# Minibinder substitutions against a Pseudomonas gas vesicle protein

The target is a gas vesicle protein from Pseudomonas.

Target sequence: MSDNNNLAKQEPAGLAEYDLSKAKDFEWTGRSMDWFLQMLVRQANDLGVEVGITLTIGAGMISGTLISVESYFAQFADEYANSWPQEGREDIRSTFANLGVMTKTTGDDPKLLPPQYIHLKNVNVHAAGGLTCTGLTLWRGTLASVTGFNLGTLS

Starting binder: STLKKIIEWLVNYFEGGYYPPELREMLDQMEKDGVDVAELFAKLAAAETAEEAIAVLRDFRAEYPDSENAQEFAGLLESTIEAVANN

Predicted structure:
């Protein structure tokens, strides 16, 4: 019963007029996520720290370096822009890099939302049949799809 | 220092109350068990190096040997500090 009379300012309501403690509860409750992994992702997003990590996902295991959303999109922007003609390359780079800034959250305001995605670089993929996929520079996935994790990488 | 920022981030995260209900329940249960988490956070906030922070966590675990929640909580914090400090 905490939705108030200001909810009508977006489809259905604007966040500034919604009770943000309830929004935070909705983002946490009803999600099947490892709070510890989500905390580590939030720390990476807030501070830009990087750690080696291995994720268990339905397709097998994915090993790489946990990075911030900002670092992910900055590297994506570099790799994508490098395939473009030199004219316009910087416009493309900055456009995609800005996606990382726009999606970043901070941890000191009740308006903040917990992260829903995890980003890795320098990724190896191990399938259940023993096949590996190496040479992936970047990987992005949902936290909800991760069934387990370890710190440290597989090589 | 970068490590000091990481330790301050961890303390703010756990003191700030913006975390899932499962963690809130663990912290509440530790308080009911007489575990002084506020003192732990104060000591962690004063730590200047990873070694100091790990020593604080090790002393905390030794102080509450019979609290499974205290052992798990301190272990998670130690793992976080070690992982980011060694990166």
């Amino acid at each position: 019963m905490s939705d108030n009379n200001n909810l009508a300012k977006q489809e259905p309501a604007g966040l500034a007029e919604y009770d943000l403690s309830k929004a935070k509860d909705f983002e946490w409750t009803g999600r099947s996520m490892d709070w510890f992994l989500q905390m580590l992702v939030r720390q990476a997003n807030d501070l830009g720290v990087e750690v080696g990590i291995t994720l268990t996902i339905g397709a097998g295991m994915i090993s790489g370096t946990l990075i911030s959303v900002e670092s992910y999109f900055a590297q994506f922007a570099d790799e994508y822009a490098n395939s473009w003609p030199q004219e316009g390359r910087e416009d493309i780079r900055s456009t995609f890099a800005n996606l990382g800034v726009m999606t970043k959250t901070t941890g000191d305001d009740p308006k903040l939302l917990p992260p829903q995605y995890i980003h890795l670089k320098n990724v190896n993929v191990h399938a259940a049949g023993g096949l590996t996929c190496t040479g992936l520079t970047l990987w992005r996935g949902t936290l909800a799809s991760v069934t387990g994790f370890n710190l440290g990488t597989l090589s | 220092s970068t490590l000091k920022k990481i330790i301050e981030w961890l303390v703010n995260y756990f003191e700030g109350g913006y975390y899932p209900p499962e963690l809130r329940e663990m912290l509440d249960q530790m308080e009911k068990d007489g575990v002084d988490v506020a003192e732990l956070f104060a000591k962690l906030a004063a730590a200047e190096t990873a070694e100091e922070a790990i020593a604080v966590l090790r002393d905390f675990r030794a102080e509450y040997p019979d609290s499974e929640n205290a052992q798990e909580f301190a272990g998670l914090l130690e793992s976080t500090i070690e992982a980011v400090a060694n990166n």

All structures here are predicted, and the binding outcomes are computed from their interfaces rather than measured.

## L10V

Q: What does L10V do in the starting binder's first helix?

A: It makes a far poorer predicted binder. L10 rests against target M39, whereas the valine design has no reliable docked position. Valine is shorter and less suited to helices, and either trait could contribute. The starting binder remains the template.

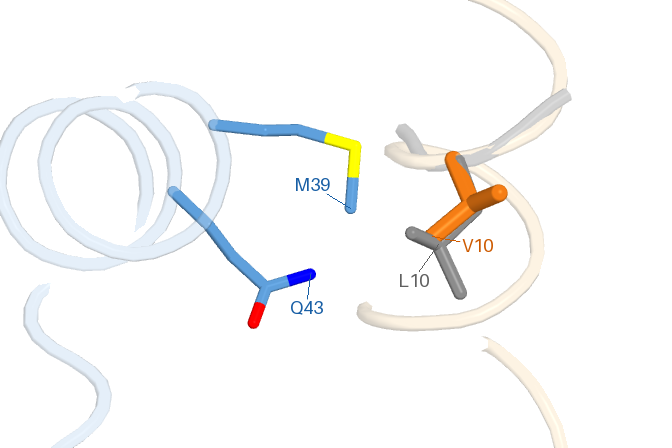
L10V, with the old side chain in gray, the new one in orange, and target M39 and Q43 in blue. Here and below, any dashes link polar atoms that lie close in one sampled model; the description keeps to bonds found in a majority of the models.

## Y18M

Q: How does the loop substitution Y18M fare?

A: It is predicted to be neutral, so the template stays. Binder Y18 touches target K24, W28, R42 and L112, and hydrogen-bonds to the L112 backbone. Methionine holds no consistent contact, which suggests that these loop interactions add little.

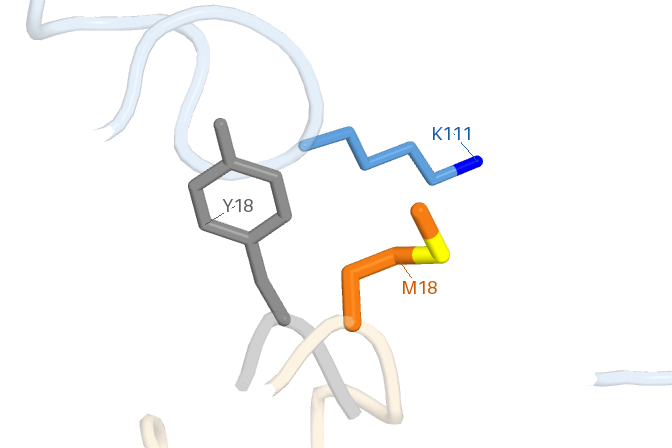
Y18M near target K111, with the old binder overlaid on the new pose.

## F14P

Q: What happens with F14P in the first helix?

A: The substitution is predicted to be deleterious and is dropped. Binder F14 lies against target M39, but proline finds no lasting partner. The pose shifts, and binder L10 and Y13 also lose M39, despite gains elsewhere. Losing the ring may matter, as may proline's tendency to disrupt helices.

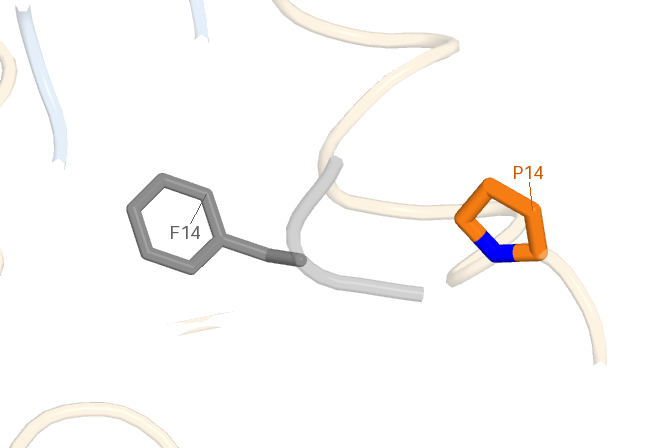
F14P, with the old binder overlaid on the new pose and no target residue close enough to draw.

## L10I+Y18W

Q: What comes of pairing L10I with Y18W?

A: This design is a poorer predicted binder and is set aside. Binder position 10 gives up target M39 and only grazes Q43, while W18 merely brushes target R42. The neutral Y18M result points toward position 10 as the cause, but neither substitution is tested alone.

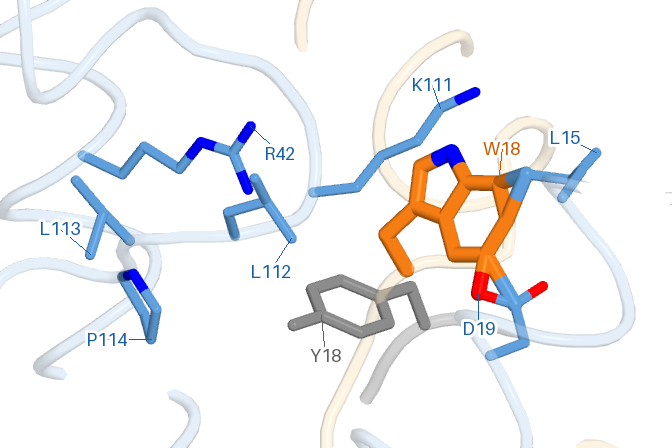
Y18W among target residues including R42, K111 and L112.

## P21E

Q: How does P21E, in the second helix, affect the design?

A: It gives a better predicted binder and becomes the template. Binder position 21 moves from target T29 to F26 as the pose shifts. Binder Y13 and the Y18 backbone now reach target R42, and binder E22 meets target R31, while contacts with target K24 and W28 are lost. The gain may come from this repositioning more than from glutamate itself.

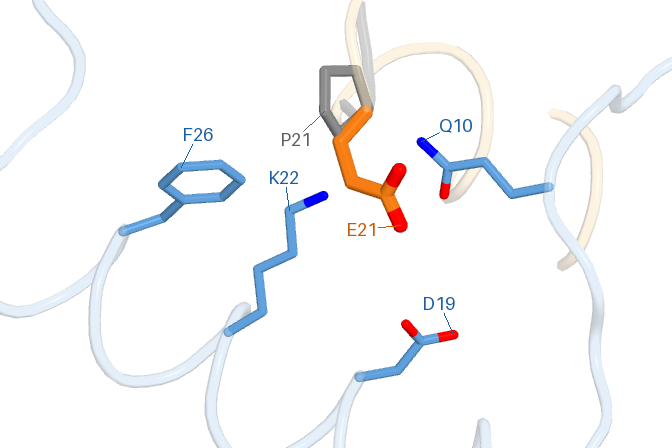
P21E near target K22 and F26, with the old binder overlaid on the new pose.

## Y13R

Q: What is the effect of Y13R on this template?

A: It is predicted to be strongly deleterious and is not kept. Binder Y13 sits against target M39 and R42, but with arginine no convincing complex emerges. A positive charge beside R42 is plausibly a poor exchange for an aromatic ring.

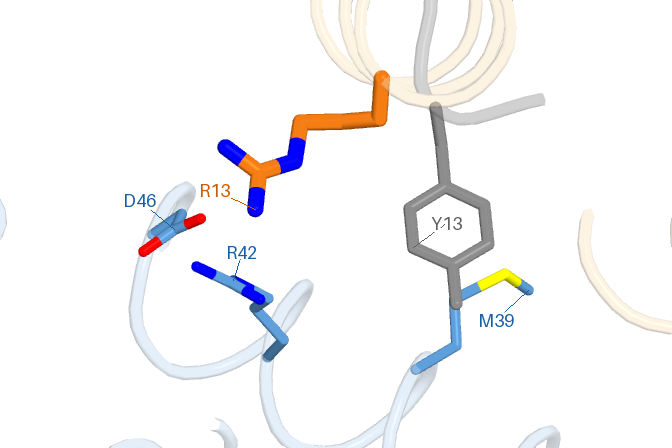
Y13R beside target M39, R42 and D46.

## L10F+P20L

Q: How do L10F and P20L perform together?

A: They yield a poorer predicted binder, leaving the template unchanged. Binder positions 10 and 20 keep their respective target partners, M39 and W35. However, the pose moves and binder E22 loses its salt bridge to target R31. Extra bulk at either site could be responsible.

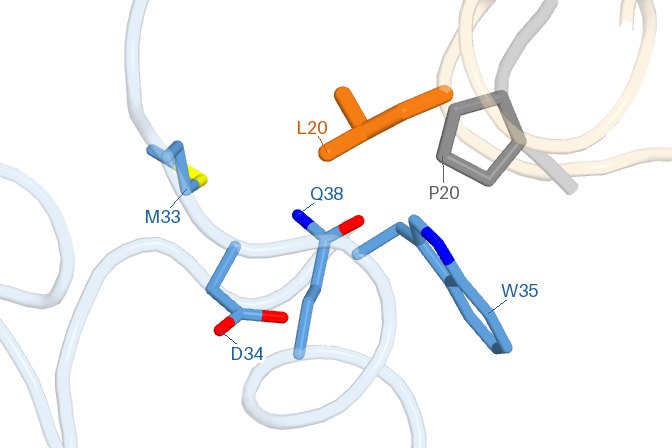
P20L with target M33, D34, W35 and Q38.

## W9K

Q: Where does W9K leave the design?

A: The result is a far poorer predicted binder, so W9 stays. This tryptophan spans target M39, R42, Q43, D46 and L47 and hydrogen-bonds to D46, while the lysine design cannot be placed with confidence. Lysine could in principle pair with D46, but probably cannot replace the ring's broad surface.

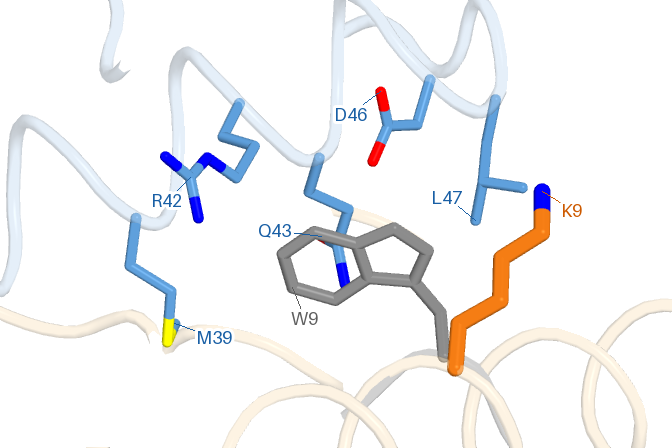
W9K overlaid on the earlier pose, with target M39, R42, Q43, D46 and L47.

## L23F

Q: What does L23F do in the second helix?

A: It is predicted to be deleterious and is discarded. Both side chains touch target W35, but the pose shifts with phenylalanine. Binder E22 loses target R31, and the binder's Y18 backbone loses its hydrogen bond to target R42. The larger ring may push these partners apart.

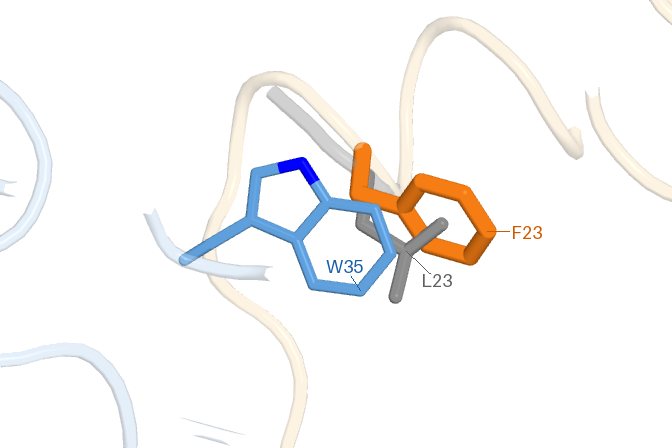
L23F against target W35, with the old binder overlaid on the new pose.

## F14L

Q: How does F14L compare with the template?

A: It is a poorer predicted binder, and F14 is retained. In the template, binder F14 contacts target W35 and M39, and leucine holds neither steadily. Because leucine suits helices, the missing ring is a likely common cause for this result and that of F14P.

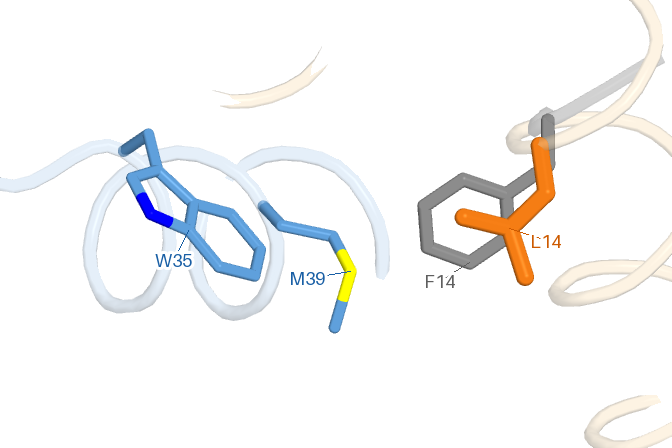
F14L beside target W35 and M39.

## L76G+S79L

Q: What follows from L76G+S79L in the fifth helix?

A: The pair is predicted to be neutral and is not carried forward. Binder L76 lies against target W35 and F36, whereas glycine only skims F36. Binder position 79 grazes target L151 either way. Binder E72 gains a hydrogen bond to target W35, while binder E22 and E25 lose salt bridges to target R31, so gains and losses may cancel.

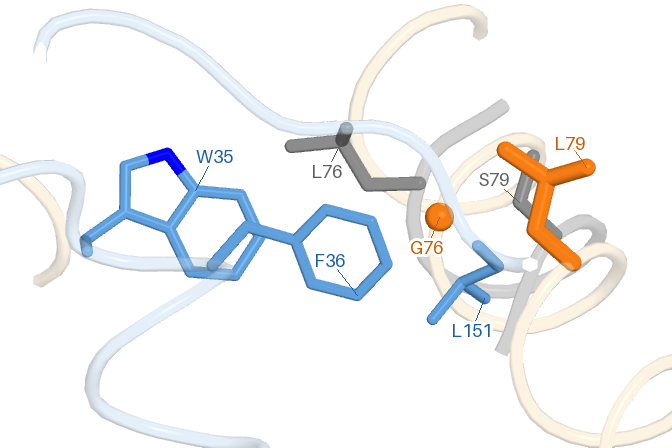
L76G+S79L with target W35, F36 and L151.

## Y13L

Q: How does the binder respond to Y13L?

A: It becomes a far poorer predicted binder, so the template stands. Tyrosine's contacts with target M39 and R42 give way to an uncertain pose. With leucine faring as badly as arginine, the site seems to need tyrosine's shape or chemistry beyond simple hydrophobicity.

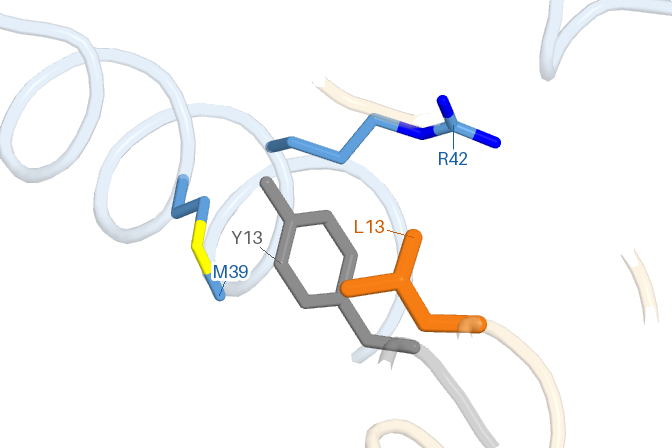
Y13L next to target M39 and R42.

## I6V

Q: What difference does I6V make in the first helix?

A: It is predicted to be beneficial and joins P21E in the template. Binder I6 touches target V49, and valine keeps that contact while adding Q43 in a shifted pose. Binder V84 also reaches target V49, though binder Y18 loses its bond to target R42 and binder M26 leaves target W35. The smaller side chain may let the helices settle differently.

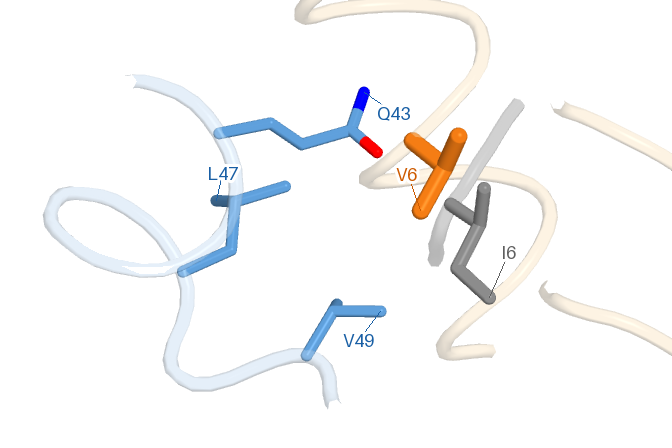
I6V with target Q43, L47 and V49.

## V6K

Q: What about V6K at the same position?

A: This substitution is predicted to be strongly deleterious, and valine stays. Binder V6 nestles against target Q43 and V49, but the lysine design has no dependable pose. A long, charged side chain probably fits badly beside nonpolar V49.

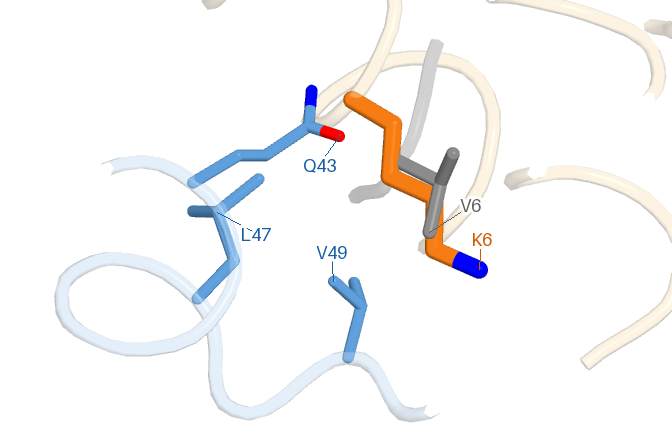
V6K with target Q43, L47 and V49.

## E21D+L23A

Q: What is the outcome of E21D+L23A?

A: The design is a better predicted binder, and both substitutions are kept. Binder E21 has no stable contact in the template, and aspartate only brushes target F26. Binder A23 retains leucine's contact with target W35, which binder M26 now rejoins. Alanine may make room around W35, consistent with the L23F result, but neither substitution can be credited alone.

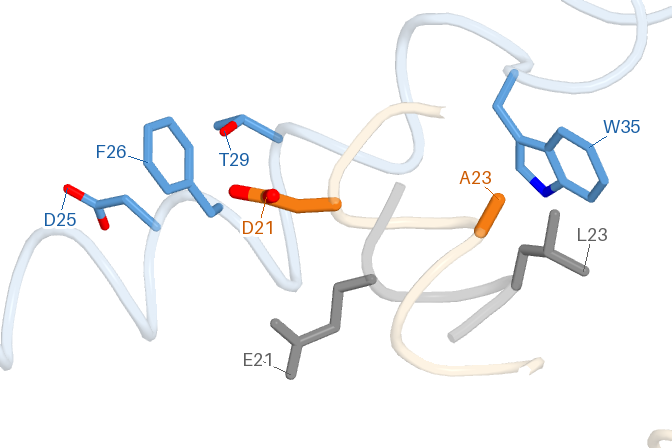
E21D+L23A with target D25, F26, T29 and W35.

## The final design: I6V+P21D+L23A

The top-ranked design carries I6V+P21D+L23A relative to the start. It is a far better predicted binder, with a confidently modelled interface.

Final binder: STLKKVIEWLVNYFEGGYYPDEAREMLDQMEKDGVDVAELFAKLAAAETAEEAIAVLRDFRAEYPDSENAQEFAGLLESTIEAVANN

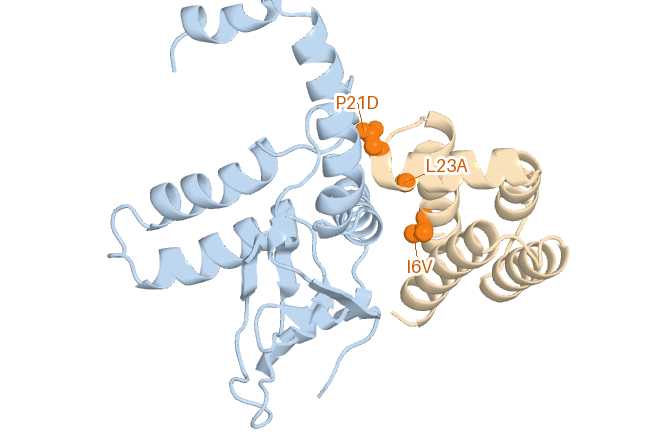
The final complex, with the target in pale blue, the binder in pale orange and side chains that differ from the start as orange spheres.

## What this target wants from a binder

The predictions favor an aromatic first helix, with binder W9, Y13 and F14 joining L10 around target M39, and W9 hydrogen-bonding to target D46. At binder position 6, near target Q43, they prefer compact, nonpolar valine.

Around target W35, they favor a small A23, tested together with acidic D21, alongside binder P20, E22 and M26. Binder E25 supplies a salt bridge to target R31. Binder T80, A83 and V84 cover target L40, V49, V51 and L151, though these positions are untested. Binder Y18 appears more tolerant, as do positions 76 and 79 when changed together.

The predictions argue against lysine at binder positions 6 and 9, valine at 10, proline at 21, a bulky ring at 23, and removing the aromatic rings at 9, 13 or 14.